# Substitutions in a minibinder against TraE

The starting design is a helical, 64-residue minibinder that sits against TraE, a protein from Gammaproteobacteria.

Starting binder: MIIEMIKKLLKNAPPEDRKYIVKPLFEMFAMMIITPELKEFLKELAKEYGLEDDEDYKKILKNN

Target: MVQVFSKETIVTIQPFTLTEEAWVTKNNASQSYKEAWGFAFAQLLGNVTPGTVDFVKERITPLLSPSIYQDVIDAIEIQAQQIKNDRVTMRFEPRFVEYEPKSDKVFVYGYSYVKGASSNEERSERSYEFAIKISNYAPVLDYIDTYVGKPRTKTVLEQLQRKEENRRKHEEQR

A model of the two together, with the target as the first chain:
């Protein structure tokens, strides 16, 4: 009986935080809807090969708000060329999704694995940040960022600012 | 669970607006590989809301 369960690999889309409430209107949405989209965006952006990078660009481009469109397209074009030239393969293994009400952002954290043509695969912690607005029941990306390490939420950034301010005060008194 | 979330999204919206919720969901799932259970559920939605010709829906079927 137990041996029968070892055969199947299932690839699914599941938010790491499931809430009981789920809704979307013409101009707003529940945390769960935004988290589902944030997870989808992180999977799209974090799983790229030279052969798929143009597909990734094609899928993300229509979802960009006018305020970030040009900057993001320019960055994607540069990264796409580097991925093709250096034969980069990236995969992302998500660990959690977090919504921060204060900033209205979704953070997706996990492990990124990056391999070039002539290098070993390198693992790092990676976070993706998204500000997701709603227009006519659909998501619009108003902010995108990604970086090595854990999520830099508003709360974390405020704590770091206080620590840096206290450190400078102590240095001034020496 | 994603299927239960989708059911809640639709239930909480006016019936006349539900197709406008389904279309972005097709766009989401066209980006990825999905479970057979979710694929069958999306087929039911496409039929129910007259979206069987939707380009993102077609990509879901092609990719899965």
């Amino acid at each position: 009986m137990v041996q029968v369960f070892s055969k199947e690999t299932i690839v699914t889309i599941q938010p790491f935080t499931l809430t009981e409430e789920a809704w979307v209107t013409k101009n707003n949405a529940s945390q769960s809807y935004k988290e589902a989209w944030g997870f989808a965006f992180a999977q799209l952006l974090g799983n790229v090969t030279p052969g798929t990078v143009d597909f990734v660009k094609e899928r993300i481009t229509p979802l960009l708000s006018p305020s970030i469109y040009q900057d993001v397209i320019d960055a994607i074009e540069i990264q796409a060329q580097q991925i093709k030239n250096d034969r980069v393969t990236m995969r992302f293994e998500p660990r959690f999704v977090e919504y921060e009400p204060k900033s209205d952002k979704v953070f997706v954290y996990g492990y990124s694995y990056v391999k070039g043509a002539s290098s070993n695969e390198e693992r790092s912690e990676r976070s993706y940040e998204f500000a997701i607005k709603i227009s006519n029941y659909a998501p619009v990306l108003d902010y995108i960022d990604t970086y090595v390490g854990k999520p830099r939420t508003k709360t974390v950034l405020e704590q770091l600012q206080r620590k840096e301010e206290n450190r400078r005060k102590h240095e001034e008194q020496r | 669970m994603i299927i239960e979330m989708i059911k809640k999204l639709l239930k909480n919206a006016p019936p006349e607006d539900r197709k406008y919720i389904v279309k972005p969901l097709f766009e989401m799932f066209a980006m990825m590989i999905i479970t057979p259970e979710l694929k069958e559920f999306l087929k039911e939605l496409a039929k129910e809301y007259g979206l069987e010709d939707d380009e993102d829906y077609k990509k879901i079927l092609k990719n899965n």

The binder's first helix lies along target residues Ala22 to Val24 and Ser32 to Ala36. Its second runs from target Tyr137 across Trp37, Ala40 and Leu44, and its fourth meets target Glu58 and Arg59. All structures and binding outcomes here are computed predictions, not measurements.

Each candidate is built on the best design so far and compared with it. Substitutions carry forward only when the candidate comes out ahead.

## M28D and D56R

Binder Met28 rests on target Ala36, Trp37 and Ala40, while binder Asp56 forms a salt bridge with target Arg59. Is predicted binding stronger or weaker with M28D and D56R?

Much weaker. The binder has no reliable placement. Burying a charge and facing arginine with arginine could both contribute.

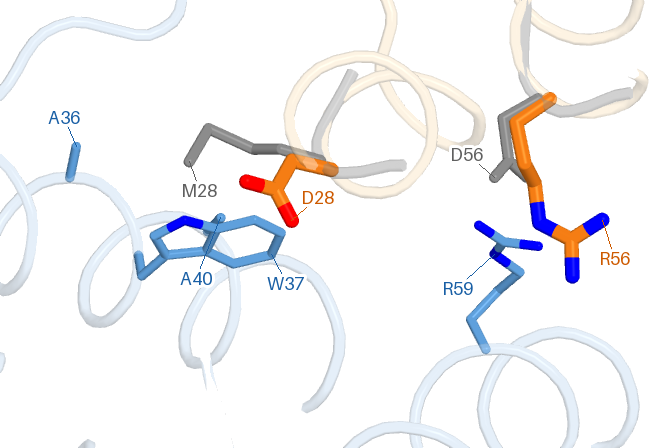
M28D and D56R laid onto the earlier pose, with old side chains gray, new ones orange, and target Ala36, Trp37, Ala40 and Arg59 blue. Throughout, dashed lines are the polar contacts of just the one model drawn; some don't hold up in repeat predictions, and the text doesn't count them.

## Y20F and M31N

Binder Tyr20 touches target Tyr137, and binder Met31 touches target Leu44. Do Y20F and M31N hurt predicted binding?

Yes, badly. Phe20 keeps its partner, but Asn31 only grazes target Phe55 and Arg59, and the binder shifts. Losing hydrophobic contact at 31 seems the likelier cause, though it is not tested alone.

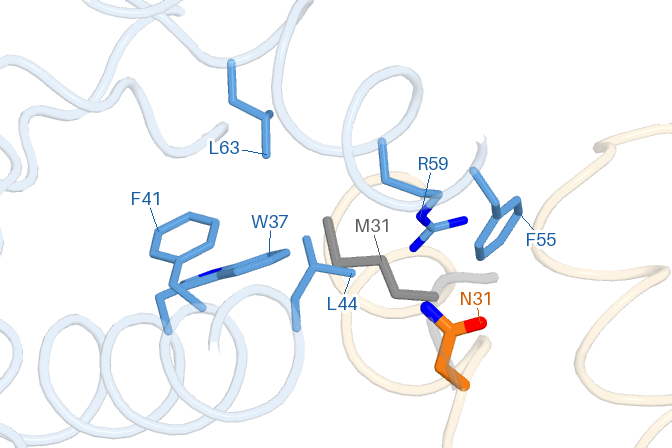
M31N among target Trp37, Leu44, Phe55 and Arg59.

## M5Y and M31I

Binder Met5 lies against target Ser32 and Ala36, and Met31 against target Leu44. Is pairing M5Y with M31I predicted to be beneficial, detrimental or neutral?

Roughly neutral. Tyr5 touches target Phe16 and Ala22 and hydrogen-bonds to Ser32 and the Tyr33 backbone. Ile31 reaches target Leu44, Phe55 and Arg59. The added contacts bring no clear gain, and neither substitution is kept.

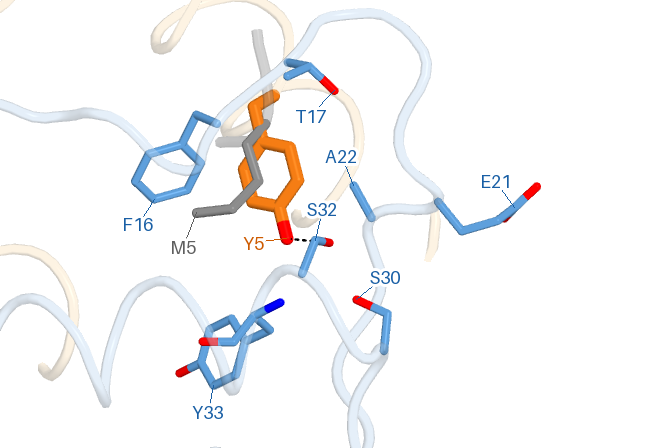
M5Y near target Phe16, Ala22, Ser32 and Tyr33.

## M28I

M28I puts a branched side chain where binder Met28 meets target Ala36, Trp37 and Ala40. Would it help or hurt the modelled interaction?

It hurts greatly. Ile28 trades target Ala36 for Phe16, the binder moves, and its first helix loses contacts with target Ala22 and Ala36. Branching near the backbone may fit poorly here.

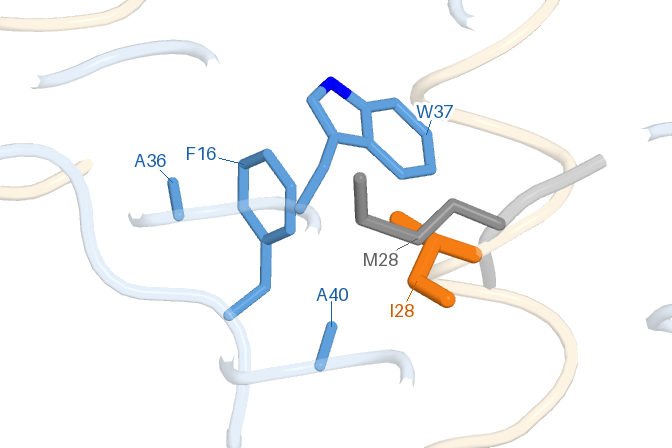
M28I beside target Phe16, Ala36, Trp37 and Ala40.

## M28F

M28F offers the same target patch an aromatic ring in place of methionine. Should we expect stronger or weaker binding?

Far weaker. Phe28 keeps methionine's partners, but the binder is displaced and loses the same first-helix contacts. The rigid ring probably fits only at its neighbours' expense.

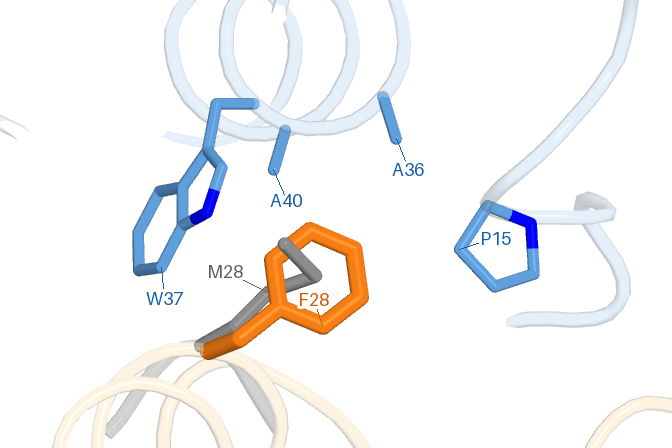
M28F against target Pro15, Ala36, Trp37 and Ala40.

## K59E

Binder Lys59 forms a salt bridge with target Glu58 and lies near target Arg59. Does K59E hurt predicted binding?

No, it helps, and K59E carries forward. Glu59 gives up the salt bridge and merely brushes target Phe55, so the gain plausibly comes from relieving repulsion with target Arg59.

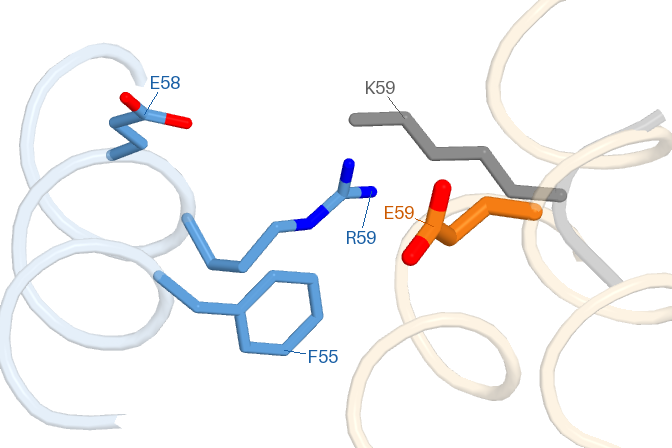
K59E near target Phe55, Glu58 and Arg59.

## I21A and M28L

Binder Ile21 sits against target Val24 and Tyr137, and binder Met28 against target Ala36 and Trp37. Are I21A and M28L together beneficial, detrimental or neutral in the prediction?

Strongly detrimental. Ala21 loses target Val24, Leu28 exchanges target Ala36 for Pro15, and the binder shifts. Either change could spoil the hydrophobic fit.

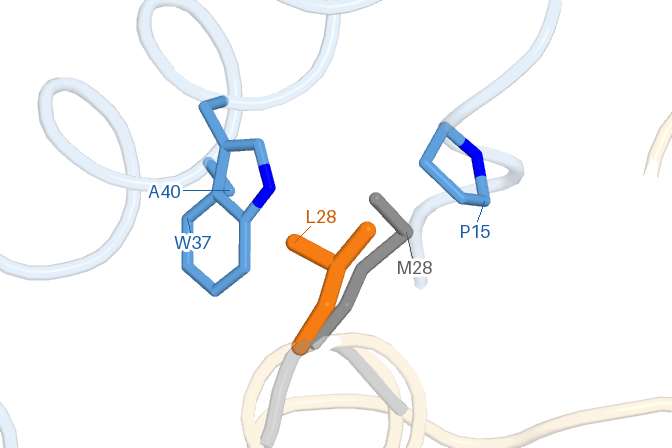
M28L near target Pro15, Trp37 and Ala40, with the old binder laid onto the new pose.

## K8R and I21W

Binder Lys8 touches target Ala22 and hydrogen-bonds to the target's Thr19 backbone, while binder Ile21 spans target Val24 and Tyr137. Would K8R and I21W help or hurt the predicted interaction?

They hurt considerably. Arg8 moves to target Glu20, and Trp21 keeps isoleucine's partners in an altered pose. Tryptophan's bulk may push the binder out of position.

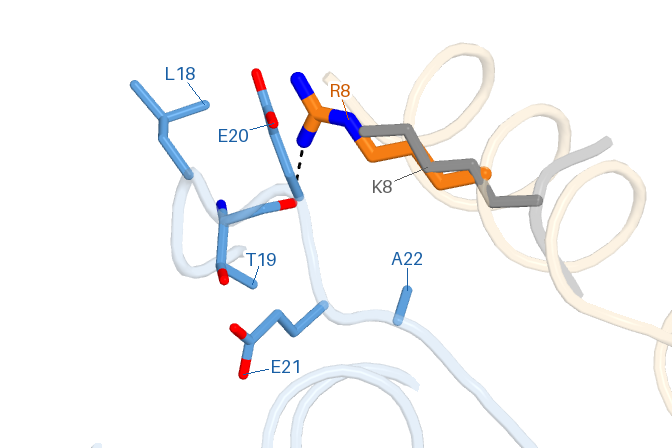
K8R along the target stretch from Leu18 to Ala22.

## M28S

M28S puts a small polar residue where binder Met28 covers target Ala36 and Trp37. Is computed binding stronger or weaker?

Much weaker, with no dependable pose. Serine is probably too short and polar for this surface.

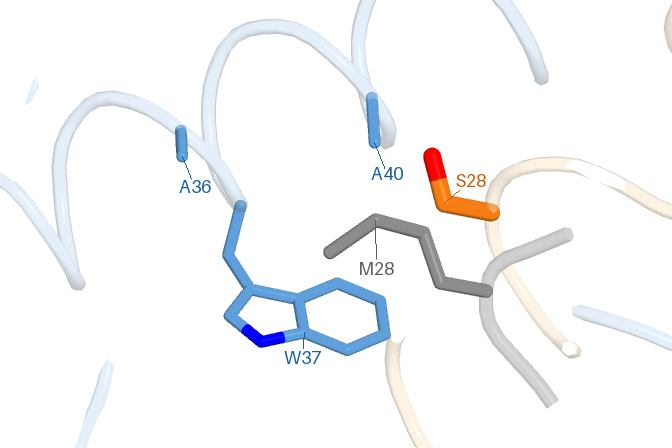
M28S with target Ala36, Trp37 and Ala40.

## Y20W and I21T

Binder Tyr20 and Ile21 both touch target Tyr137, and Ile21 also meets target Val24. Do Y20W and I21T hurt modelled binding?

Yes, severely. Trp20 stays on Tyr137, but Thr21 retains only Val24, and binder Met5 and Lys8 lose contacts. A smaller, more polar residue at 21 may be unable to span both partners.

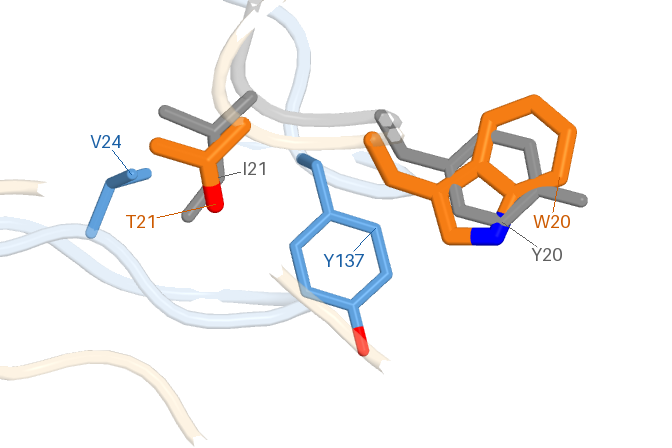
I21T and Y20W beside target Val24 and Tyr137.

## I21A and E27L

Binder Glu27 lies on target Trp37 and Leu63, and binder Ile21 on target Val24 and Tyr137. Is I21A with E27L expected to be beneficial, detrimental or neutral?

Detrimental. Leu27 keeps glutamate's partners, while Ala21 again loses Val24 and the binder moves. The repeat suggests that position 21 needs isoleucine's reach, although no candidate changes it alone.

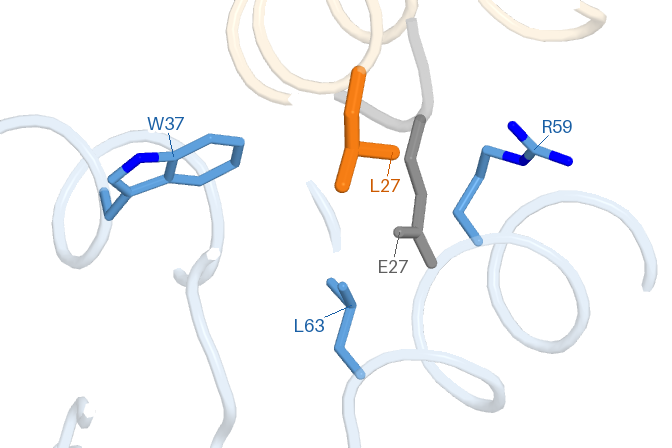
E27L near target Trp37, Arg59 and Leu63.

## I2E and Y20E

Binder Ile2 has no consistent target contact, and binder Tyr20 leans on target Tyr137. Would I2E and Y20E help or hurt the computed interaction?

They help, and both join the best design so far. Binder Glu2 reaches target Phe16, binder Glu20 stays on Tyr137, and Met31 gains target Ala40. These contacts do not clearly explain why glutamates are favored.

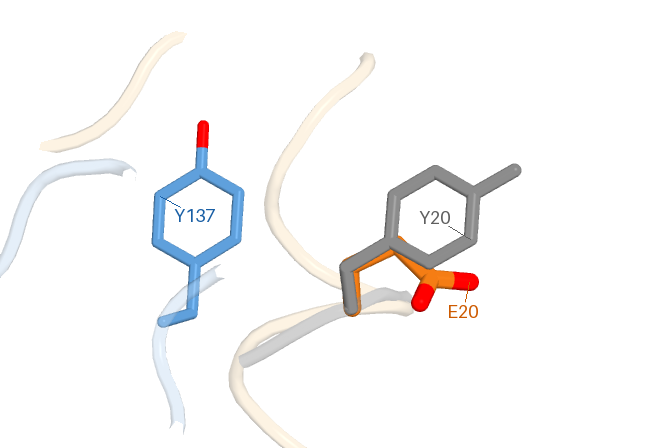
Y20E beside target Tyr137.

## E20I and D56F

Binder Glu20 touches target Tyr137, and binder Asp56 pairs with target Arg59. Do E20I and D56F make predicted binding stronger or weaker?

Stronger, so both are kept. Ile20 rests on Tyr137 and Phe56 on Arg59, which now forms a salt bridge with binder Glu59. Binder Met32 also gains target Gln43. Isoleucine may suit the aromatic ring while Glu59 takes over the charge pairing, but the credit cannot be divided.

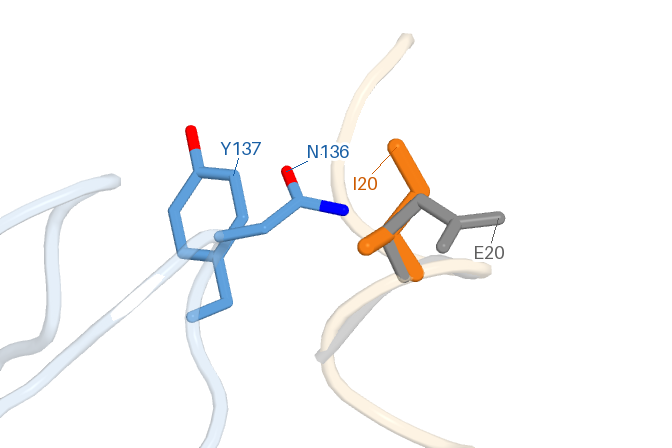
E20I near target Asn136 and Tyr137.

## I20E and M31H

Binder Ile20 contacts target Tyr137, and binder Met31 now nestles among target Trp37, Ala40, Phe41 and Leu44. Do I20E and M31H hurt predicted binding?

Yes, they do. Binder Glu20 still touches Tyr137, but His31 holds only Leu44. A polar ring probably fills this hydrophobic site less well, and reverting position 20 may add to the cost.

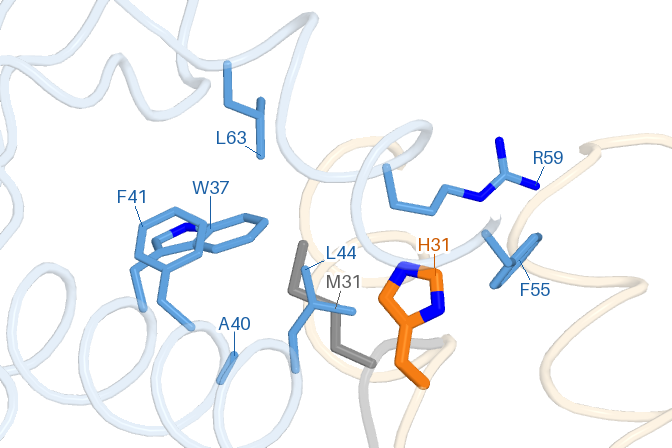
M31H among target Trp37, Ala40, Phe41 and Leu44.

## K8V and E27H

Binder Lys8 lies along target Glu20 and Ala22, and binder Glu27 along target Trp37 and Leu63. Is the modelled effect of K8V with E27H beneficial, detrimental or neutral?

Detrimental. Val8 keeps only Ala22. His27 leaves target Trp37, touches Pro62 and Leu63, and hydrogen-bonds to the Arg59 backbone. That bond apparently fails to offset the lost packing.

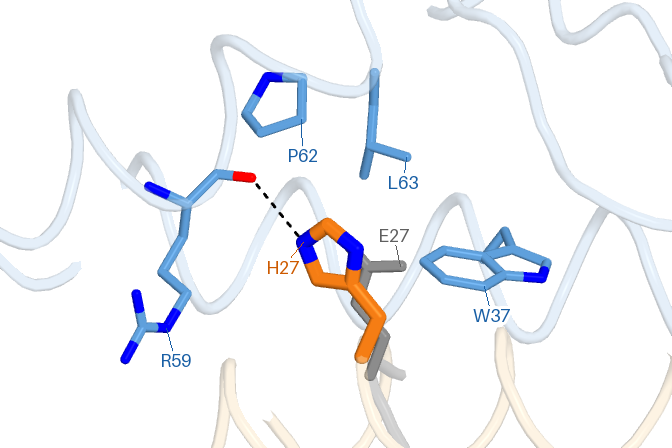
E27H near target Trp37, Arg59, Pro62 and Leu63.

## L9K and N12R

Binder Leu9 tucks into target Ala22, Trp23, Val24 and Tyr33, while binder Asn12 hydrogen-bonds to the Ala22 backbone. Would L9K and N12R help or hurt the predicted interaction?

They hurt a great deal. The binder shifts, Lys9 forms a salt bridge with target Glu21, and Arg12 finds no stable partner. Long, charged side chains probably cannot reproduce the close packing and backbone bond.

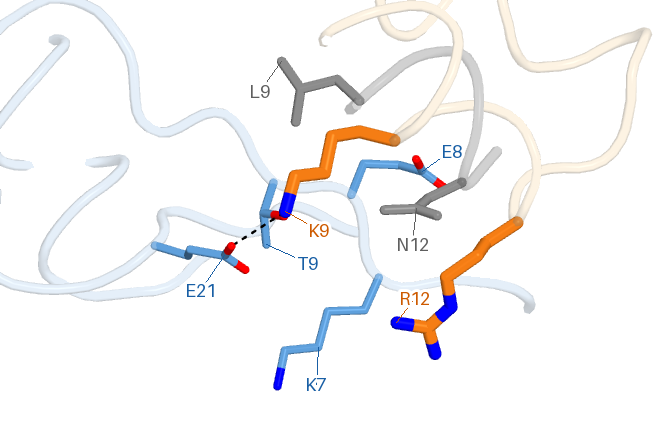
L9K and N12R near target Lys7, Glu8, Thr9 and Glu21, with the old binder laid onto the new pose.

## L9F and I20V

L9F enlarges the binder leucine in that same target pocket, while I20V trims the side chain facing target Tyr137. Is expected binding stronger or weaker?

Far weaker. Both residues keep their partners, but binder Met5, Lys8 and Asn12 lose contacts. Phenylalanine may prop the first helix away, though valine could also contribute.

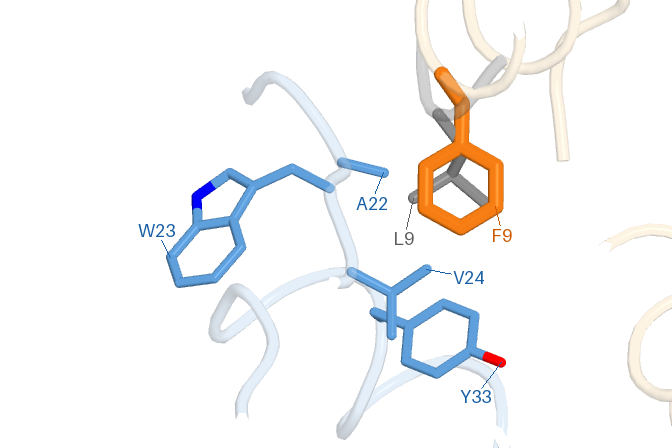
L9F among target Ala22, Trp23, Val24 and Tyr33.

## What TraE wants from a binder

The best design overall carries I2E, Y20I, D56F and K59E relative to the start. It is predicted to bind far better, with a confidently modelled interface.

Its sequence: MEIEMIKKLLKNAPPEDRKIIVKPLFEMFAMMIITPELKEFLKELAKEYGLEDDEFYKEILKNN

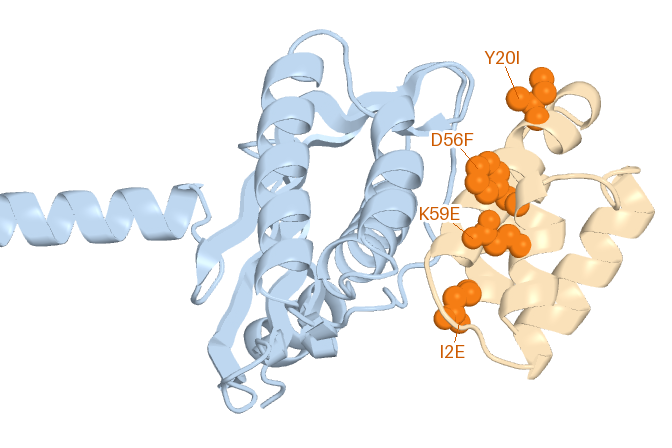
The final complex, with TraE pale blue, the binder pale orange and side chains that differ from the start as orange spheres.

The predictions favor closely fitted hydrophobic side chains at binder Leu9, Ile21, Met28 and Met31. Evidence is clearest for flexible, unbranched Met28, where isoleucine, phenylalanine and serine each fare far worse alone. Paired substitutions suggest keeping leucine at 9, isoleucine at 21 and a nonpolar residue at 31, along with Asn12's hydrogen bond to the target backbone.

The edges allow more variety. Binder position 20 keeps touching target Tyr137 with every side chain tried, and is isoleucine in the best design. Near target Arg59, the predictions prefer glutamate to lysine at binder position 59 and accommodate phenylalanine at 56. They disfavor polar, undersized or bulky replacements in the hydrophobic centre, particularly those that loosen the first helix from target Ala22 and Ala36.